The target is aminoglycoside N(6')-acetyltransferase type 1 from Bacillaceae, an enzyme of a family that acetylates aminoglycoside antibiotics. The site considered here is mostly loops, with a little strand and helix.

Target sequence: MKIIEVSSTKEIAGAAALAVKLWPHQTQNALEQEFKDLLTTNKHVLFMSLEEQYTGFIHFSLRFDYVEGTFSSPVGYVEGIYVEERARNKGTAAALLRTGEQWARHKGCLEIASDVVLGNEKSYKFHEKNGFTEVNRIVCYAKKL

Starting minibinder, 84 residues: GEEELEELVKMLQAFKKKEGREGAFTPEQLEKILRNLLGFSPEIVFKSLMGVMGYDPDEYDELSDEQKEDVDKAYEQYLKYASN

Every structure and binding outcome here comes from computation rather than experiment. The starting design cannot be placed reliably on the target, and all replacements are made in the binder.

## Positions 29 and 59

Is predicted binding lower or higher after Q29->V in helix 2 and E59->L in a loop? Lower. Both trade a polar side chain for a hydrophobic one, but neither design has a dependable placement, so contacts cannot explain the drop. The starting design stays.

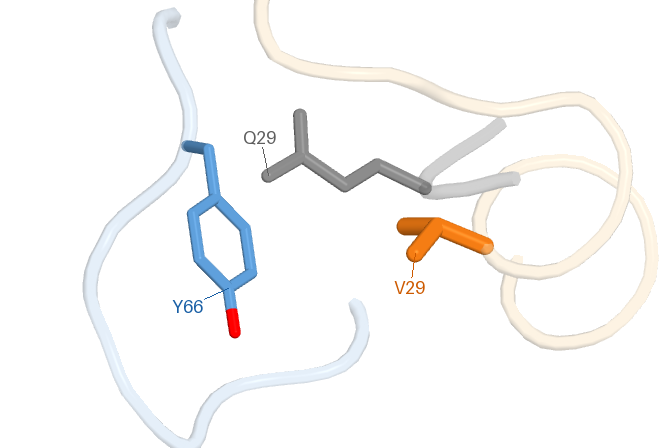
Q29->V is shown with the old side chain in gray, the new one in orange and target Y66 in blue. Here and below, any dashes link polar atoms that lie close in one sampled model; a bond that most other predictions lack is treated as absent in the text.

## Positions 25, 35, 40 and 53

What do F25->Y, R35->K, F40->A and M53->L do to the modelled strength of the complex? They strengthen it, and the binder now takes a definite position. Its loop residue Y25 lies against target F64, D65, Y66 and S73, with hydrogen bonds to S73 and the backbone of F64. Tyrosine keeps the ring of phenylalanine and adds a hydroxyl, which plausibly suits this mix of aromatic and polar groups.

Binder K35 in helix 2, A40 in a loop and L53 in helix 3 make no lasting target contact. Y25 is thus the likeliest contributor, though this variant does not isolate it. All four replacements carry forward.

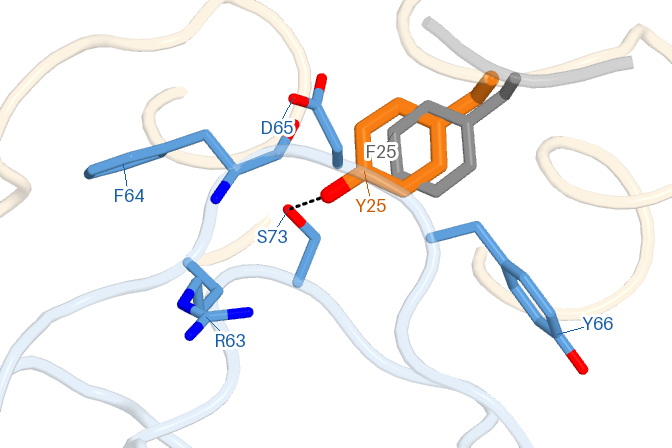
F25->Y is shown with target R63, F64, D65, Y66 and S73.

## Positions 21 and 52

Is predicted binding impaired, preserved or enhanced by R21->A and V52->A? Severely impaired. In the best design so far, loop residue R21 rests against target F64, hydrogen-bonds to its backbone and forms a salt bridge with target D65. Binder V52, in helix 3, bonds through its backbone to target S73.

Alanine keeps that backbone but has none of arginine's reach or charge, so position 21 is the readier explanation, although a smaller residue at 52 could also loosen the fold. The variant has no reliable placement and is dropped.

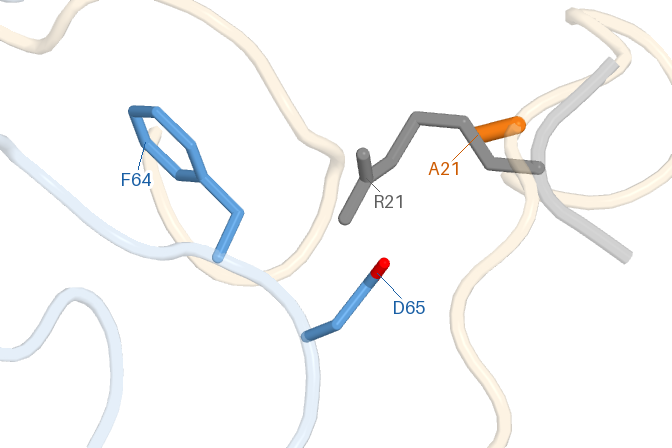
R21->A is shown with target F64 and D65.

## Positions 24 and 36

Do A24->E and N36->G give better or poorer predicted affinity than the best design so far has? Far poorer, and the binding arrangement becomes uncertain. Binder A24, in a loop, grazes target F64, D65 and Y66, so glutamate would bring a negative charge close to an aspartate. Binder N36 leans on target F71 and hydrogen-bonds to its backbone. Glycine removes that side chain and may destabilize helix 2. Either could be responsible, and neither is kept.

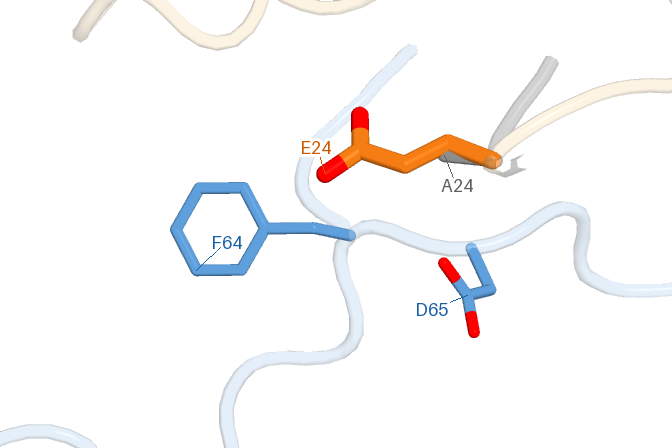
A24->E is shown with target F64 and D65.

## Positions 29, 33, 36 and 48

Which word describes the predicted effect on binding of Q29->M, I33->T, N36->R and S48->N? Decline, and a large one. Along binder helix 2, Q29 meets target Y66, I33 meets target S72 and N36 holds target F71. Binder S48, in helix 3, only brushes target S73 and G108.

Threonine offers less hydrophobic surface than isoleucine, and arginine may be too long to reproduce asparagine's hydrogen bond. With no trustworthy placement, the causes cannot be separated, and all four are discarded.

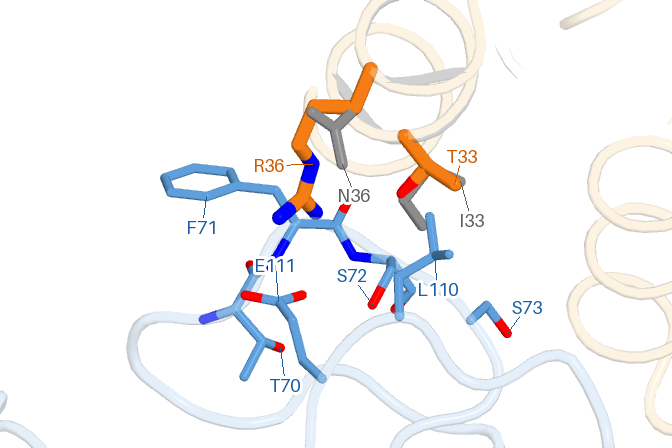
I33->T and N36->R are laid onto the earlier design's pose, near target F71, S72, S73 and L110.

## Positions 16 and 77

Is computed binding lower or higher after K16->M in helix 1 and Q77->M in helix 4? Higher. Neither position has a persistent target contact before or after, so the interface does not explain the gain. Methionine suits helices and might help the binder's own packing, but that is conjecture. Both carry forward.

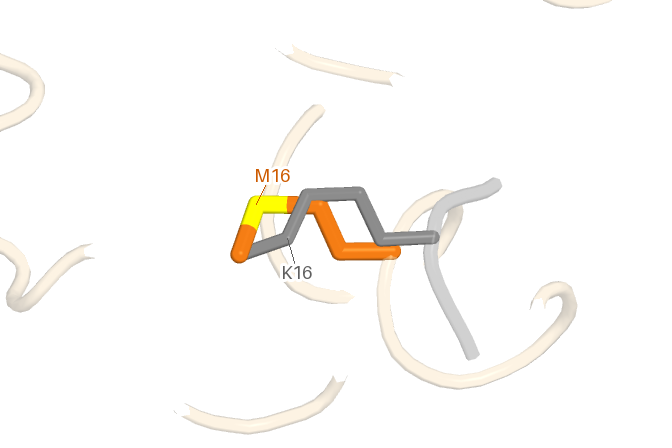
K16->M is shown, with no target residue near enough to draw.

## Positions 13 and 59

What do Q13->K and E59->D do to the predicted strength of the complex? Nothing notable. Position 13, in helix 1, does not engage the target in either form. Binder E59 hydrogen-bonds to target N42, and the shorter aspartate loses that link, which suggests the bond contributes little. The best design so far is unchanged.

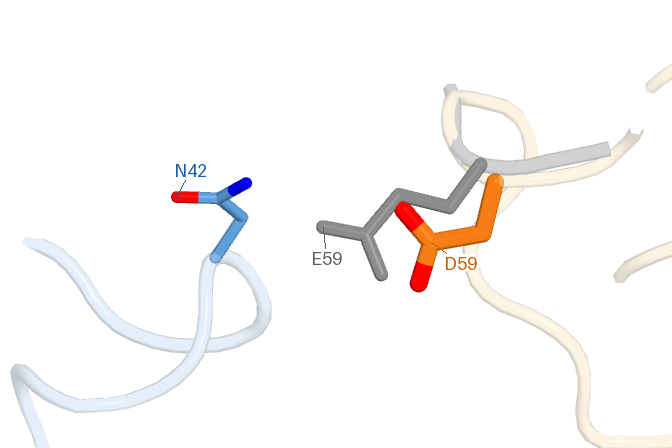
E59->D is shown with target N42.

## Positions 21, 33, 37 and 48

Is modelled binding impaired, preserved or enhanced by R21->V, I33->V, L37->S and S48->K? Greatly impaired, with no dependable placement left. Valine cannot supply the polar links from binder R21 to target F64 and D65. In helix 2, the replacements shorten I33, which sits against target F71 and S72, and remove the leucine that skims target L110. Lysine at 48 adds length and charge beside target S73 and G108. Any of these could contribute, and none is kept.

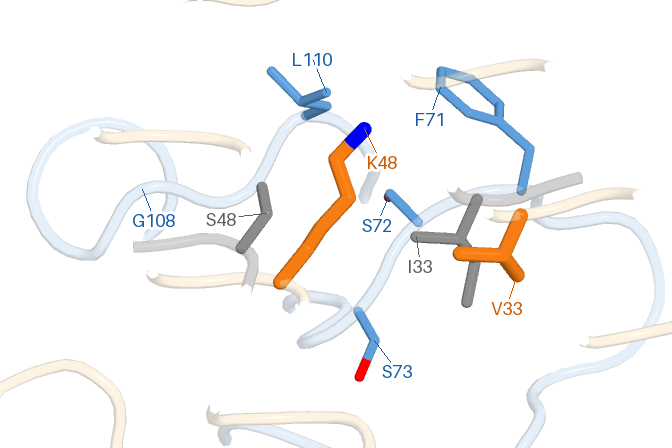
S48->K and I33->V are shown with target F71, S72, S73, G108 and L110.

## Positions 48 and 56

Do S48->P and D56->G give better or poorer expected affinity than the best design so far has? Much poorer. Binder S48 has only glancing contact with the target, but proline lacks the backbone hydrogen that helices use and may distort helix 3. Loop residue D56 lies against target K43 and forms a salt bridge with target K107, so glycine removes an acid well placed between lysines. The binder no longer settles clearly on the site, and both replacements are dropped.

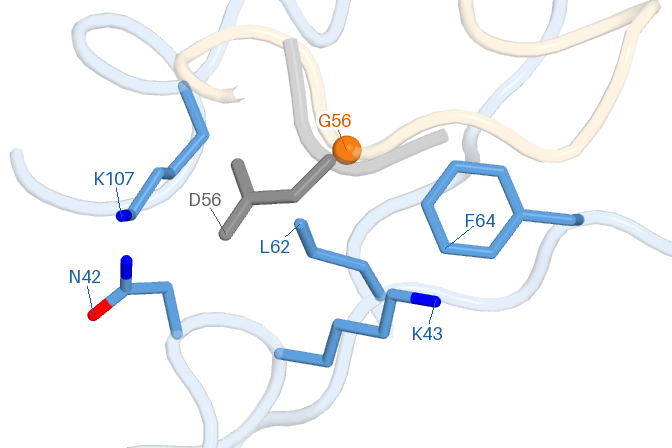
D56->G is shown with target N42, K43, L62, F64 and K107.

## Positions 33 and 44

What is the computed consequence of I33->M and I44->H for binding? Decline, and a steep one, although the binder still has a defined position. M33 keeps contact with target F71 but loses target S72, while H44 in helix 3 meets target L110 as isoleucine does.

The losses spread further. Binder Y25 no longer presses against target F64, and binder N36 and K47 lose their hydrogen bonds to the backbones of target F71 and H106, respectively. One or both isoleucines may seat the helices so that these other contacts can form. Both isoleucines stay.

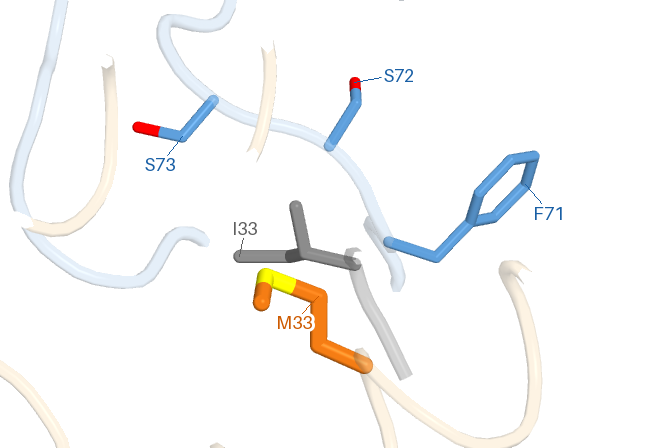
I33->M is shown with target F71, S72 and S73.

## Positions 24 and 55

Is predicted binding lower or higher after the loop replacements A24->E and Y55->K? Far lower, and no clear placement remains. In the best design so far, A24 shares a backbone-to-backbone hydrogen bond with target Y66, and binder Y55 lightly meets target F64.

Both variants containing E24 fare badly, which fits repulsion from target D65, but neither tests it alone. Here, exchanging an aromatic ring for a positive charge in a loop near target lysines could matter too. Neither replacement is kept.

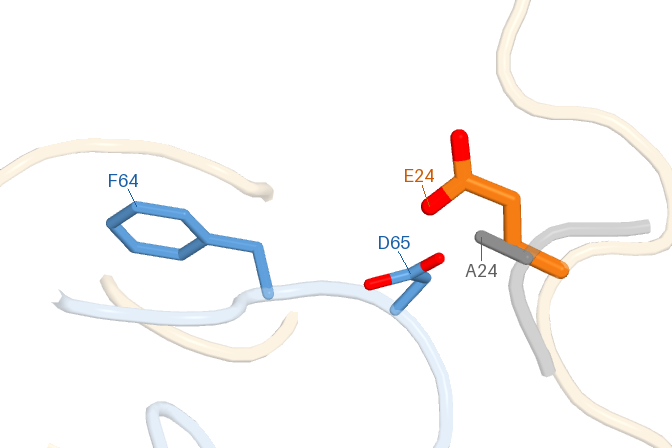
A24->E is shown beside target F64 and D65.

## Positions 10 and 13

What do K10->E and Q13->M, both in helix 1, do to the modelled strength of the complex? They strengthen it. Neither position holds a target contact before or after, and the salt bridge from binder R21 to target D65 actually disappears. The contacts therefore do not account for the gain, which may involve the binder's fold or overall charge. Both carry forward.

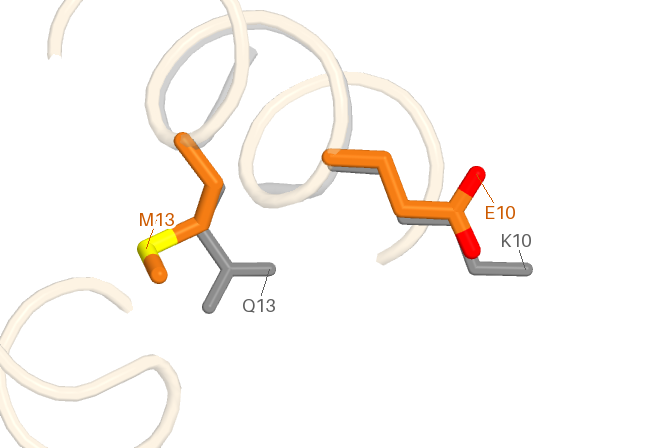
K10->E and Q13->M are shown, with no target residue close enough to draw.

## Positions 29, 44, 47 and 58

Is expected binding impaired, preserved or enhanced by Q29->L, I44->V, K47->W and D58->E? Badly impaired, and the binder's position becomes uncertain. All four alter contact residues. Binder Q29 meets target Y66, and binder I44 meets target L110. K47, in binder helix 3, lies along target G108 and bonds to the backbone of target H106. Binder loop residue D58 bonds to the same histidine and pairs with the charge of target K107.

Rigid, bulky tryptophan is an unlikely substitute for lysine here, and even the subtler changes could disturb the fit. The whole set is discarded.

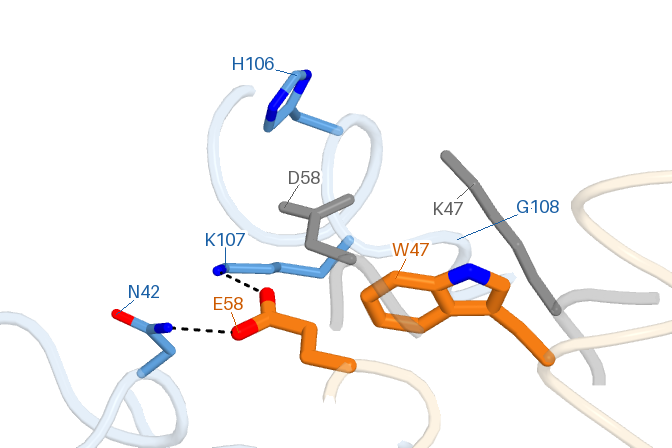
K47->W and D58->E are shown with target N42, H106, K107 and G108.

## Positions 51 and 56

Do G51->H and D56->I give better or poorer predicted affinity than the best design so far has? Far poorer. The backbone of G51, in binder helix 3, hydrogen-bonds to target S73, a close approach that a histidine ring may obstruct. Isoleucine at 56 cannot form the salt bridge to target K107. Either could explain why the variant lacks a reliable placement, and neither is kept.

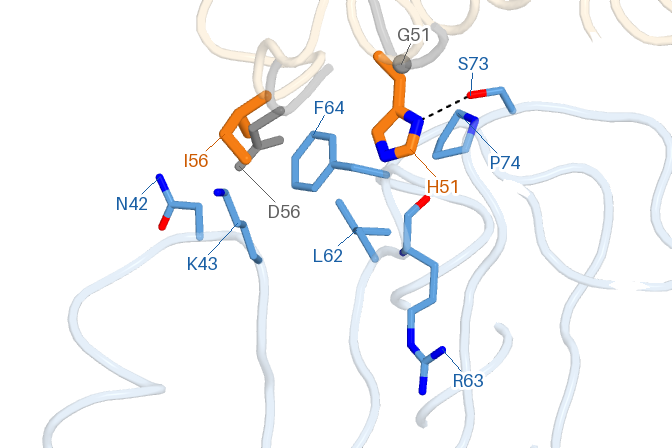
G51->H and D56->I are shown with target residues including K43, F64, S73 and P74.

## Positions 10, 13, 16 and 40

Which word sums up predicted binding after E10->K, M13->Q, M16->K and A40->L? Decline. The first three restore the starting residues of helix 1, still without target contact, while L40 just reaches target L110. Binder R21 regains its salt bridge with target D65, and binder A24 loses contact with that aspartate.

The result fits a benefit from the earlier helix 1 replacements, though L40 clouds the comparison. It also suggests that this salt bridge alone is a poor guide to the outcome. The variant is set aside.

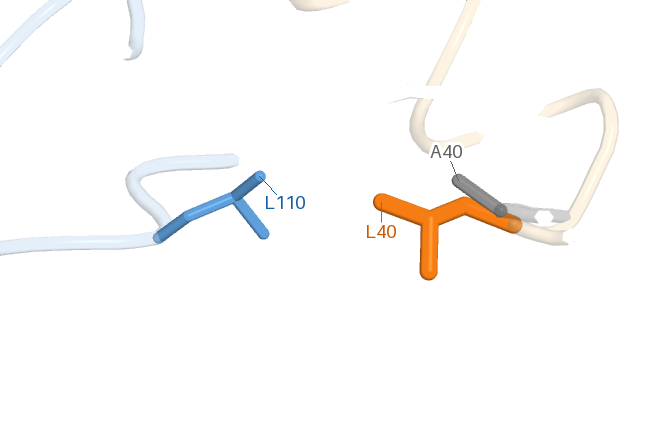
A40->L is shown with target L110.

## Positions 21, 25, 56 and 59

Is computed binding lower or higher after R21->K, Y25->F, D56->Q and E59->A? Much lower. K21 keeps the charge but loses hold of target F64. F25, lacking the hydroxyl, makes neither of tyrosine's hydrogen bonds and meets only target Y66. Neutral Q56 merely grazes target K107, and A59 loses the bond to target N42.

The binder shifts. Its K32 leaves target F71 for target Y66 and a salt bridge with target E68, its I33 also reaches Y66, and its A24 lets go of target D65 and Y66. The new contacts apparently cannot make up for the losses, and none of the replacements is kept.

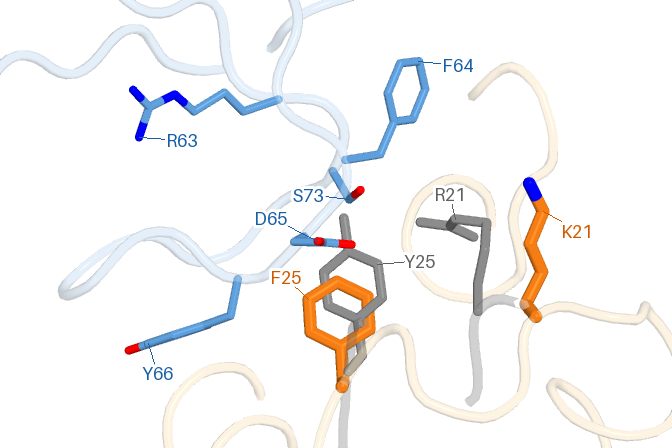
Y25->F and R21->K are shown with target R63, F64, D65, Y66 and S73.

## The resulting design

The best design overall carries K10->E, Q13->M, K16->M, F25->Y, R35->K, F40->A, M53->L and Q77->M. It is predicted to bind far better than the start, and its interface is modelled with confidence.

Final sequence: GEEELEELVEMLMAFMKKEGREGAYTPEQLEKILKNLLGASPEIVFKSLMGVLGYDPDEYDELSDEQKEDVDKAYEMYLKYASN

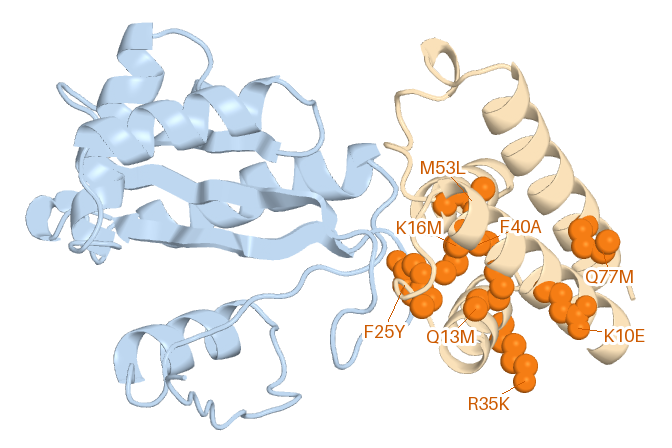
The whole final complex is shown with the target in pale blue, the binder in pale orange and the side chains that differ from the start as orange spheres.

## What this target wants

At target F64, D65 and Y66, the predictions favor a binder loop that combines close packing with hydrogen bonds to the backbone: arginine at 21, a small residue at 24 and tyrosine at 25, which also reaches target S73. Binder Q29, K32, I33 and N36 extend the interface across target Y66, F71 and S72. In helix 3, the favored arrangement has isoleucine at 44 against target L110, lysine at 47 reaching target H106, and the backbones of G51 and V52 close to target S73. Aspartates at 56 and 58 complement target K107, while position 59 appears more tolerant.

The predictions disfavor variants that remove arginine at 21 or the acid at 56, put glutamate at 24, reshape the side chains at 33, 36 or 44, or bring proline or bulky rings to the target-facing side of helix 3. These lessons are inferred from grouped replacements, so no single one is proven. Positions outside the interface also deserve attention, since the pairs that bring methionine into helices 1 and 4 improve predicted binding without contacting the target.